Antibody Fv variants against hydroxymyristoyl-ACP dehydratase

The target is a bacterial hydroxymyristoyl-ACP dehydratase: MGNQWSLLKEIKATNGSHIEALGDVPADSPWFSGHFPGEPILPGVALVAAVKQAILEEALKKGMQLQLHSLRRVRFMQPVRPGDKLSISINSEDVGDDVSFSFKIMKKENIVSSGHMTAKKING

The starting Fv, numbered sequentially along each chain, is: VH: QVQLQESGPGLVKPSQTLSLTCSFSGFSLSTPDMDVGWIRQPSGKGLEWLAHIESNGDTYYNPSLKSRLTISKDTSKNQVSLKITSVTAADTAVYFCARHVGISEGGQSWGQGTLVTVSS VL: DIQMTQSTSSLSASVGDRVTITCRASQSILGELNWYQQKPGKAVKLLIYWANLLQSGVPSRFSGSGSGTDYTLTISSLQQEDFATYFCQQFYTDPYTFGQGTKLEIK

Backbone model:
Amino acid sequence: MGNQWSLLKEIKATNGSHIEALGDVPADSPWFSGHFPGEPILPGVALVAAVKQAILEEALKKGMQLQLHSLRRVRFMQPVRPGDKLSISINSEDVGDDVSFSFKIMKKENIVSSGHMTAKKING
Amino acid sequence: QVQLQESGPGLVKPSQTLSLTCSFSGFSLSTPDMDVGWIRQPSGKGLEWLAHIESNGDTYYNPSLKSRLTISKDTSKNQVSLKITSVTAADTAVYFCARHVGISEGGQSWGQGTLVTVSS
Amino acid sequence: DIQMTQSTSSLSASVGDRVTITCRASQSILGELNWYQQKPGKAVKLLIYWANLLQSGVPSRFSGSGSGTDYTLTISSLQQEDFATYFCQQFYTDPYTFGQGTKLEIK
């Protein structure tokens, strides 16, 4: 994996409506540049990016291209710091040309982020 | 230790405005992870979500009641308030406030509830 | 509004029983569901959030499962203190509606 911005370590494919993924938060991640001296905290956009990456990679394995359409109710309940191990769970449902996704990100047994995404299927 | 306490009038006459206050101990409303909501339960009935206010001040309301509801917070008093205008007997219920990390998610703490009766 | 249906309003059981309480949403809610316990004169207690995550301090005999429209709360070995009313709630979209409750009574 040559992308230093990627938190995604491994995608564990499950059934067609569920994705489990693992993430790592390395101390040398570019996400921490300037954020914050003496108290590095992972930006929330990095967590959303990891979820999006897992969705798009799994869609590609199925021969499908998706375009993210919207986000809603994205929450960040706990700070994420260098060295944290993340568990990402995503449920999905197809509705015509759209796909809805519900995600949660865990650190150990604690939820650190959750939200909802929609995507459109594109010329697949 | 986080504790929430509802206070309200007990009895309200129809057409009046019902005012409820949720007071907190063990945390401050100025913290960035504080969301507070209001839920009610008529006697022998189910629970109904009414409103919540996020730490940044954004407010969310049950659409069927939105025209009658106002949620607000007073950081200096460490309180969240709910007002319901033009009350009827259908507004008779036990009213709960609840704190949670994010909307309706883990880490929730609920108050004991306060009974409000709407009667002439 | 999403309707949450708990088809059983009352359920009788004995201490030691395995109990399953069900909740159906009128549309898919993608696991965005909580379970609550309510006893007379007591504050409402969150048991399970996000369909299957156990709230801190809740005994491990409680578990949640389900997806899409169909969700369950399971008590693996019923204890005397578990006789209560159980509510589901969806948080997929506002208003965050609750089921009407299932009262679990001693047999």
């Amino acid at each position: 994996m040559g992308n230093q911005w990627s938190l995604l370590k491994e995608i564990k494919a499950t059934n067609g409506s569920h994705i489990e993924a693992l993430g790592d938060v390395p101390a040398d991640s570019p996400w921490f540049s300037g954020h914050f001296p003496g108290e590095p905290i992972l930006p929330g956009v990095a967590l959303v990016a990891a979820v999006k990456q897992a969705i798009l990679e799994e869609a590609l394995k199925k021969g499908m291209q998706l375009q993210l359409h919207s986000l809603r109710r994205v929450r960040f309940m706990q700070p994420v710091r260098p060295g944290d191990k993340l568990s990402i769970s995503i449920n999905s449902e197809d509705v015509g040309d759209d796909v809805s996704f519900s995600f949660k990100i865990m650190k150990k047994e604690n939820i650190v982020s959750s939200g909802h995404m929609t995507a459109k299927k594109i010329n697949g | 230790q986080v504790q929430l306490q509802e206070s309200g009038p007990g009895l309200v006459k129809p057409s009046q405005t019902l005012s409820l206050t949720c007071s907190f101990s063990g945390f401050s409303l100025s913290t960035p992870d504080m969301d507070v909501g209001w839920i009610r339960q008529p006697s022998g009935k189910g629970l109904e979500w009414l409103a919540h206010i996020e730490s940044n001040g954004d407010t969310y309301y049950n659409p069927s009641l939105k025209s009658r509801l106002t949620i607000s917070k007073d950081t200096s008093k460490n309180q969240v308030s709910l007002k319901i205008t033009s009350v009827t007997a259908a507004d008779t219920a036990v009213y709960f406030c609840a704190r949670h990390v994010g909307i309706s998610e883990g880490g929730q703490s609920w108050g004991q509830g306060t009974l409000v009766t709407v009667s002439s | 509004d999403i309707q949450m249906t708990q088809s059983t309003s009352s359920l009788s059981a004995s201490v030691g029983d395995r109990v399953t309480i069900t909740c159906r949403a009128s549309q898919s809610i993608l696991g965005e569901l909580n379970w609550y316990q309510q006893k007379p004169g007591k504050a409402v207690k969150l048991l399970i959030y996000w369909a299957n995550l156990l709230q801190s301090g809740v005994p491990s005999r409680f578990s949640g499962s389900g997806s899409g429209t169909d969700y369950t709360l399971t008590i693996s070995s019923l204890q005397q203190e578990d006789f209560a009313t159980y509510f589901c709630q969806q948080f997929y979209t506002d208003p965050y509606t609750f089921g009407q409750g299932t009262k679990l009574e001693i047999k």

Every structure and every change in binding described here is a prediction rather than a measurement.

The first mutant combines heavy-chain I to W at position 103 with light-chain E to W at position 32. I103 has no steady contact, whereas E32 forms a salt bridge with target R73 and hydrogen bonds to target S102 and H116. This is expected to be a much weaker binder, so the starting Fv remains the working design. No reliable pose emerges. An indole in place of a well-connected carboxylate is the likelier culprit, though the two replacements cannot be separated.

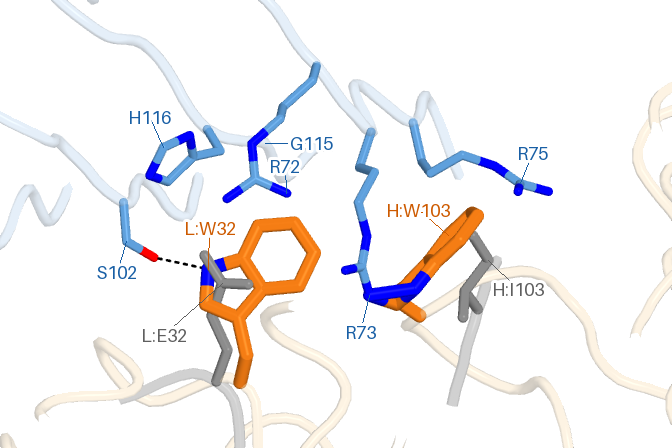
Light-chain E to W at position 32 and heavy-chain I to W at position 103, with old side chains gray, new ones orange and target residues, including R73, R75, S102 and H116, blue. Each close-up shows one of several predicted models, with close polar atoms joined by dashes; a bond that most other predictions lack is treated as absent in the text.

Next come two light-chain replacements, L to Q at position 30 and E to Q at position 32. Alongside E32's polar network, L30 rests against target S92, S100, F101 and S102, its backbone hydrogen bonded to N91 and S102. Predicted binding falls sharply, and the pair is dropped. The Fv cannot be placed with confidence, plausibly because it gives up a hydrophobic contact and a charge together.

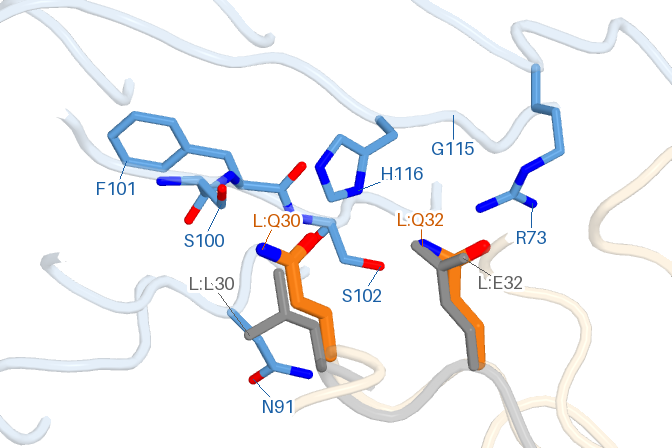
Light-chain L to Q at position 30 and E to Q at position 32, overlaid on the earlier pose near target R73, N91, S102 and H116.

Heavy-chain E replaces the non-contacting isoleucine in the next mutant, I to E at position 103. It is expected to bind about as well as the working design and is not kept. The glutamate finds no steady partner either.

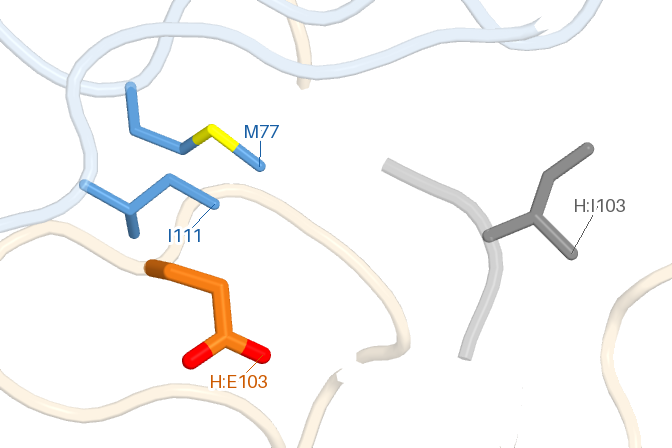
Heavy-chain I to E at position 103 near target M77 and I111, with the old binder overlaid on the new pose.

Heavy-chain G to Q at position 102 is then paired with light-chain Y to W at position 92. G102 only grazes target R75; Y92 lies against target H116 and makes backbone hydrogen bonds to R72 and R73. A much stronger binder is expected, and this becomes the working design. Q102 reaches target M77, W92 keeps H116 and the R73 bond while losing the R72 bond, and light-chain E32 now also packs against H116. The larger side chains probably fill the interface better, but neither can be credited alone.

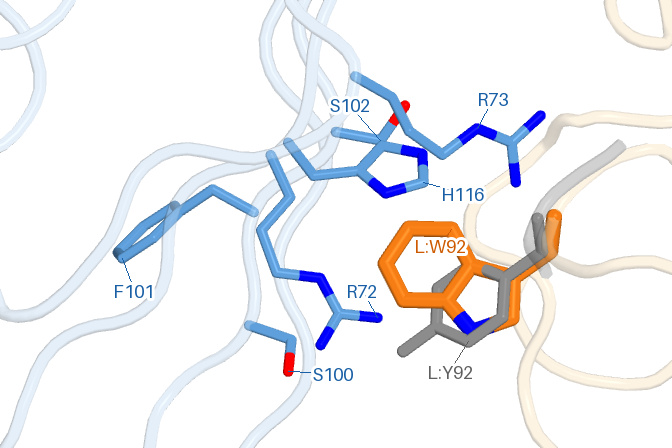
Light-chain Y to W at position 92, beside target R72, R73, S102 and H116.

Heavy-chain G to F at position 107 alters a CDR-H3 residue with no steady hold on the target. The mutant is expected to be a stronger binder and is carried forward. F107 makes no steady contact itself, but heavy-chain E105 leaves target M77 and forms salt bridges with R73 and R75. Meanwhile light-chain L30 loses target S100, and light-chain W92 loses its backbone bond to R73. The benefit looks indirect: replacing a flexible glycine may favor a loop shape that presents E105 to the arginines.

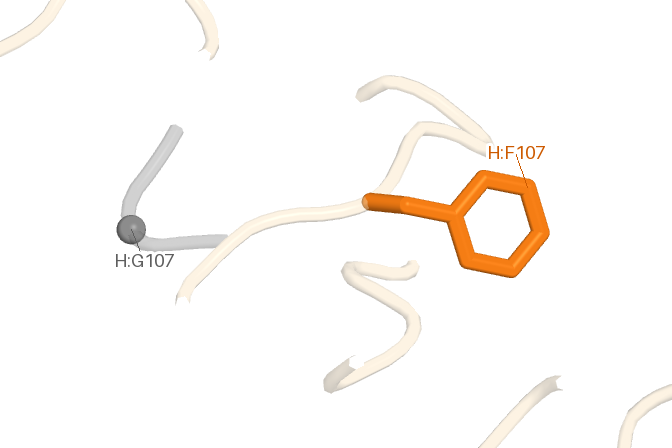
Heavy-chain G to F at position 107, with the old binder overlaid on the new pose and no target residue near enough to draw.

The following mutant carries light-chain L to Y at position 30 and L to W at position 53. L30 now nestles against target N91, S92, E93, F101 and S102, and L53 against target M106 and I111. It is predicted to be a far weaker binder and is set aside. There is no trustworthy pose to inspect, but one or both aromatics may be too bulky for surfaces that accommodate leucine.

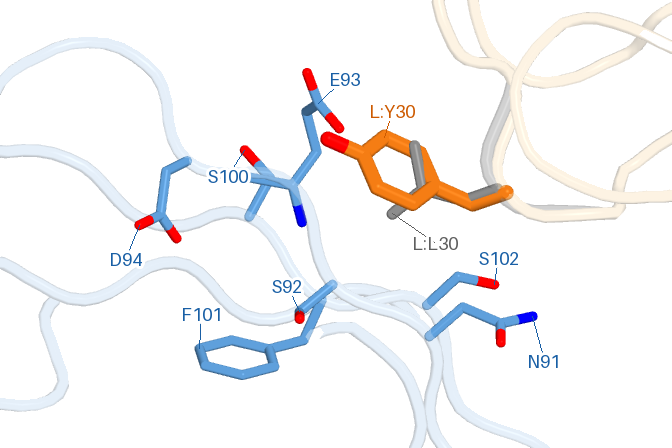
Light-chain L to Y at position 30, overlaid on the earlier pose near target N91, S92, E93 and F101.

Heavy-chain I to E at position 103 returns, this time with the isoleucine touching target M77. Here a stronger binder is expected, and E103 joins the working design. It also touches M77, so the contacts do not explain the gain. Since the same replacement made no clear difference earlier, its value seems to depend on the intervening changes, which may position the extra negative charge more favorably for this basic site.

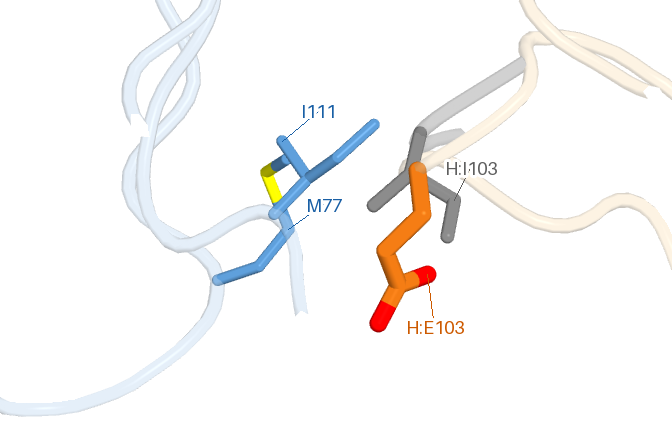
Heavy-chain I to E at position 103, beside target M77 and I111.

Light-chain E to A at position 32 removes the carboxylate that links target R73, S102 and H116. The expected result is a much weaker binder, so E32 stays. Alanine merely brushes H116. New contacts appear elsewhere, including a salt bridge from light-chain D94 to target R73, but apparently cannot compensate. This single replacement argues that the glutamate's reach, charge and hydrogen bonding are central to the modelled interface.

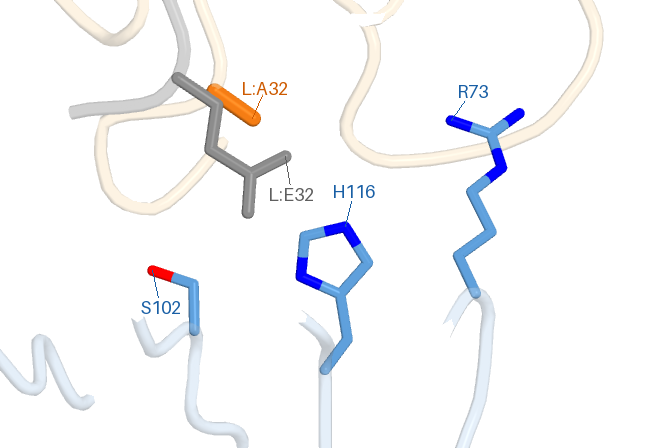
Light-chain E to A at position 32, with target R73, S102 and H116.

Light-chain L to R at position 30 puts a charged side chain where leucine covers target N91 to E93, F101 and S102. This mutant is expected to be a weaker binder and is not retained. Arginine preserves the backbone bond to N91 but packs only against E93, forming no salt bridge with it. The patch seems to prefer a compact hydrophobic group, despite the nearby acid.

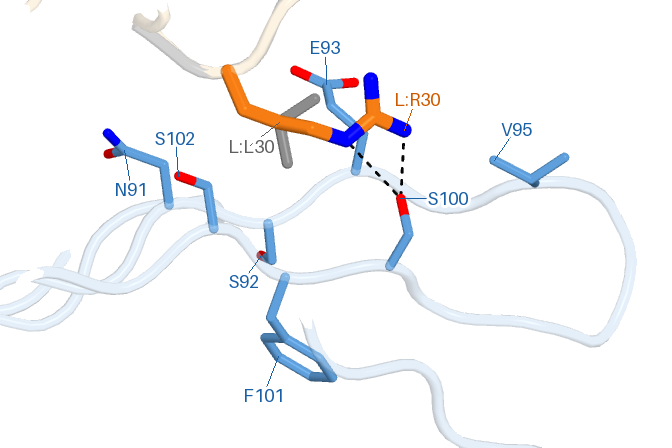
Light-chain L to R at position 30, with target N91, S92, E93, F101 and S102.

Two heavy-chain acids change together, E to Q at position 54 and E to W at position 105. E54 makes a salt bridge with target R75, and E105 with both R73 and R75. A far weaker binder is predicted, and both glutamates remain. Q54 hardly reaches R75, while W105 simply leans on R73. Losing the charge pairing is the likely cause, although each position's share is unknown.

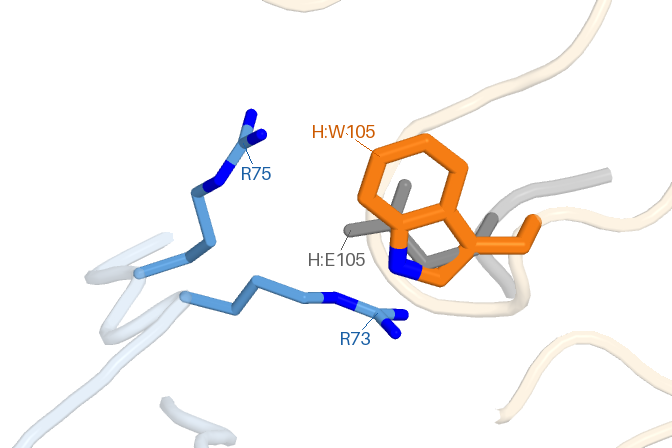
Heavy-chain E to W at position 105, with target R73 and R75.

In the light chain, N to D at position 52 accompanies W to K at position 92. N52 has no steady contact, while W92 by now lies across target S100, S102 and H116. The pair is expected to give a weaker binder, leaving the working design unchanged. D52 stays uninvolved, K92 only skims target R72, R73, E93 and H116, and light-chain L30 loses target F101. Lost aromatic packing is a plausible reason, perhaps compounded by a positive charge near arginines.

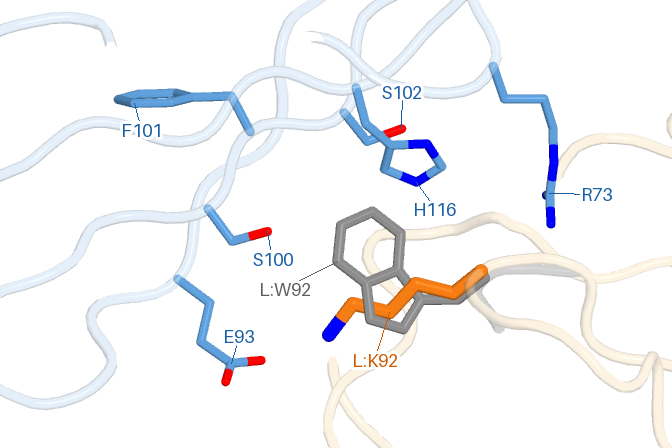
Light-chain W to K at position 92, with target R73, E93, S100, S102 and H116.

Light-chain W to T at position 92 alone takes the same ring off target S100, S102 and H116. Again the prediction is a weaker binder, and tryptophan is kept. T92 makes a backbone hydrogen bond to target R72 but does not reproduce the packing, and light-chain L30 once more loses F101. The indole may therefore both cover the target and help seat L30.

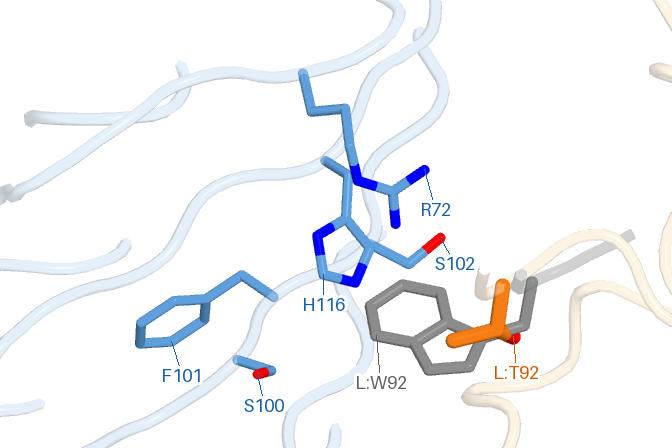
Light-chain W to T at position 92, with target R72, S100, S102 and H116.

Heavy-chain Q to L at position 102 replaces a glutamine that now lies along target R75 and hydrogen bonds to it. Expected binding is essentially unchanged, so Q102 stays. Leucine keeps the packing without the hydrogen bond, suggesting that the bond adds little net benefit.

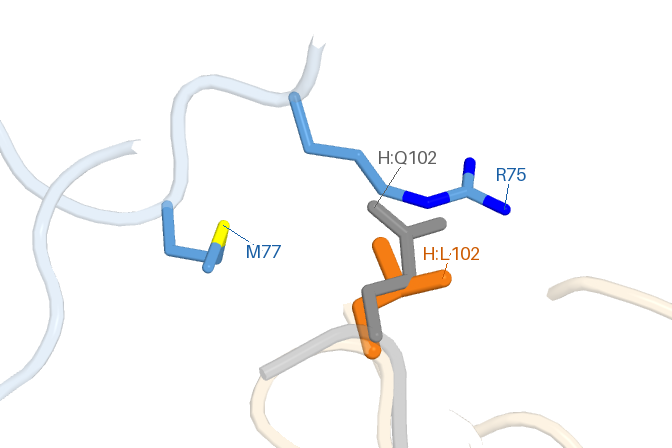
Heavy-chain Q to L at position 102, with target R75 and M77.

Light-chain S to N at position 28 enlarges a residue touching target E93. The mutant is expected to be a comparable binder and is not adopted. Asparagine also touches E93, while light-chain L30 loses that contact and heavy-chain E103 loses target M77. These contacts appear to have some slack.

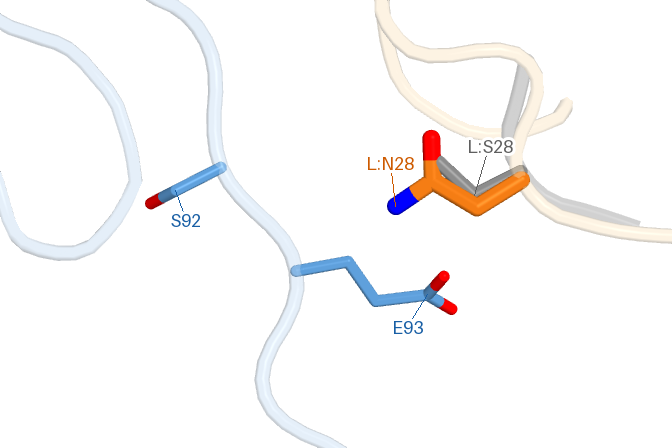
Light-chain S to N at position 28, with target S92 and E93.

Light-chain F to L at position 91 changes a residue that meets target R73 through a backbone hydrogen bond. A much weaker binder is expected, and F91 is retained. The bond survives, and the only contact lost is between light-chain W50 and target S114, which hardly explains so large an effect. The phenyl ring may support the surrounding loops from within the Fv.

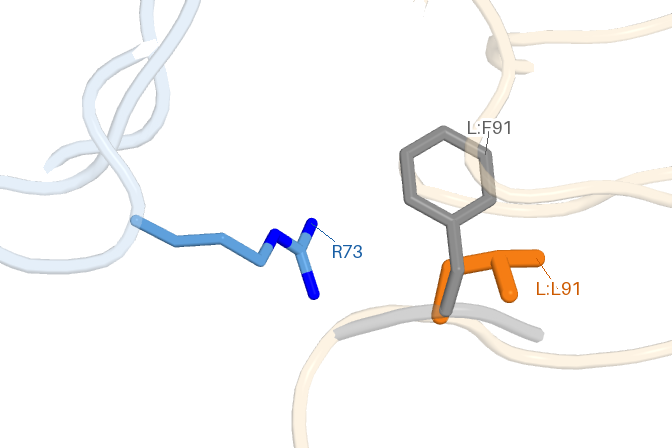
Light-chain F to L at position 91, with target R73.

Another mutant joins light-chain L to Y at position 30 with E to L at position 32, altering both the packing around target S92 and F101 and the polar links to R73, S102 and H116. It is expected to bind far more weakly and is discarded. No dependable pose is found. Leucine cannot make the glutamate's side-chain bonds, which fits the alanine result, and tyrosine may add crowding.

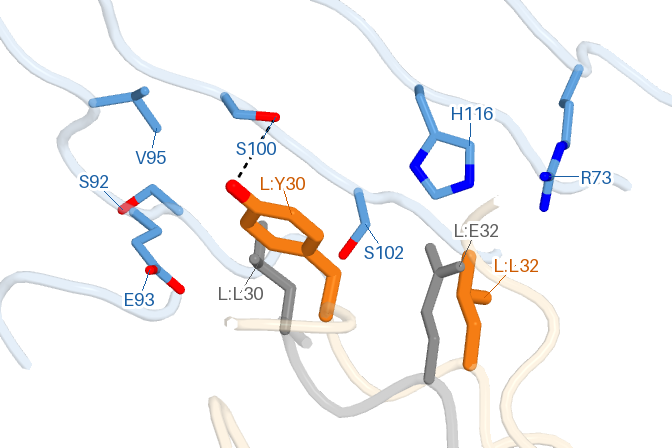
Light-chain L to Y at position 30 and E to L at position 32, with target R73, S92, E93, S102 and H116.

Heavy-chain E to D at position 103 shortens the acid resting on target M77. Predicted binding holds about level, and the working design keeps glutamate. Aspartate touches target M77 and I111, while light-chain W92 loses target S102. Charge may matter more here than length.

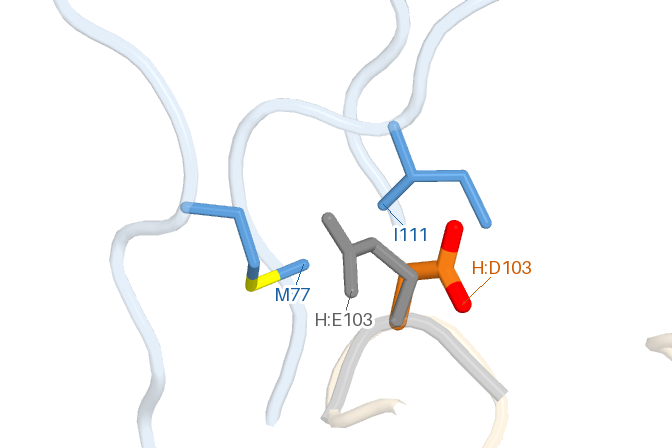
Heavy-chain E to D at position 103, with target M77 and I111.

The best design overall carries heavy-chain Q102, E103 and F107 with light-chain W92. It has a confidently modelled interface and is expected to be a much stronger binder than the start: VH: QVQLQESGPGLVKPSQTLSLTCSFSGFSLSTPDMDVGWIRQPSGKGLEWLAHIESNGDTYYNPSLKSRLTISKDTSKNQVSLKITSVTAADTAVYFCARHVQESEGFQSWGQGTLVTVSS VL: DIQMTQSTSSLSASVGDRVTITCRASQSILGELNWYQQKPGKAVKLLIYWANLLQSGVPSRFSGSGSGTDYTLTISSLQQEDFATYFCQQFWTDPYTFGQGTKLEIK

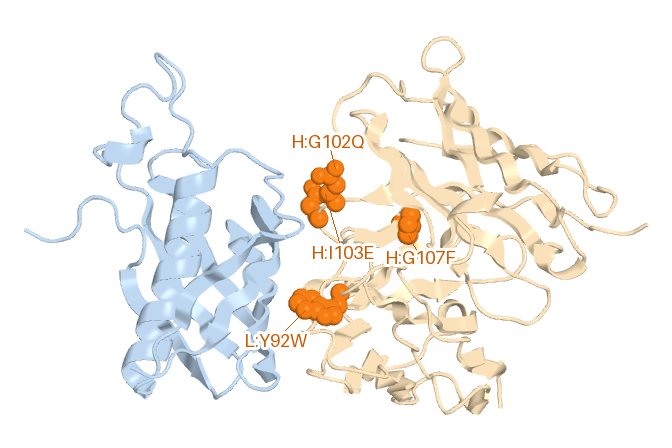
The whole final complex, with the target pale blue, the binder pale orange and side chains that differ from the start as orange spheres.

Against this target, the predictions favor acids facing R73 and R75, flanked by well-fitted hydrophobic packing on the strands. Light-chain E32 is the clearest requirement, tying target R73 to S102 and H116, while heavy-chain E54 and E105, tested only together, supply further salt bridges. For packing, the light chain does best with leucine at position 30, tryptophan at 92 and phenylalanine at 91, the last probably as internal support. Light-chain Y49, W50 and L53 cover the target patch around K104, M106 and I111, though none is tested alone.

In the heavy-chain CDR-H3, the predictions favor phenylalanine over glycine at position 107 and, in that setting, either acid at 103. Heavy-chain position 102 accepts glutamine or leucine, and light-chain position 28 serine or asparagine. They disfavor removing the arginine-facing acids, shrinking the light-chain aromatics at 91 or 92, and putting arginine at light-chain position 30. Every pair of replacements that puts a bulky aromatic at light-chain position 30, 32 or 53 is also expected to give a much weaker binder.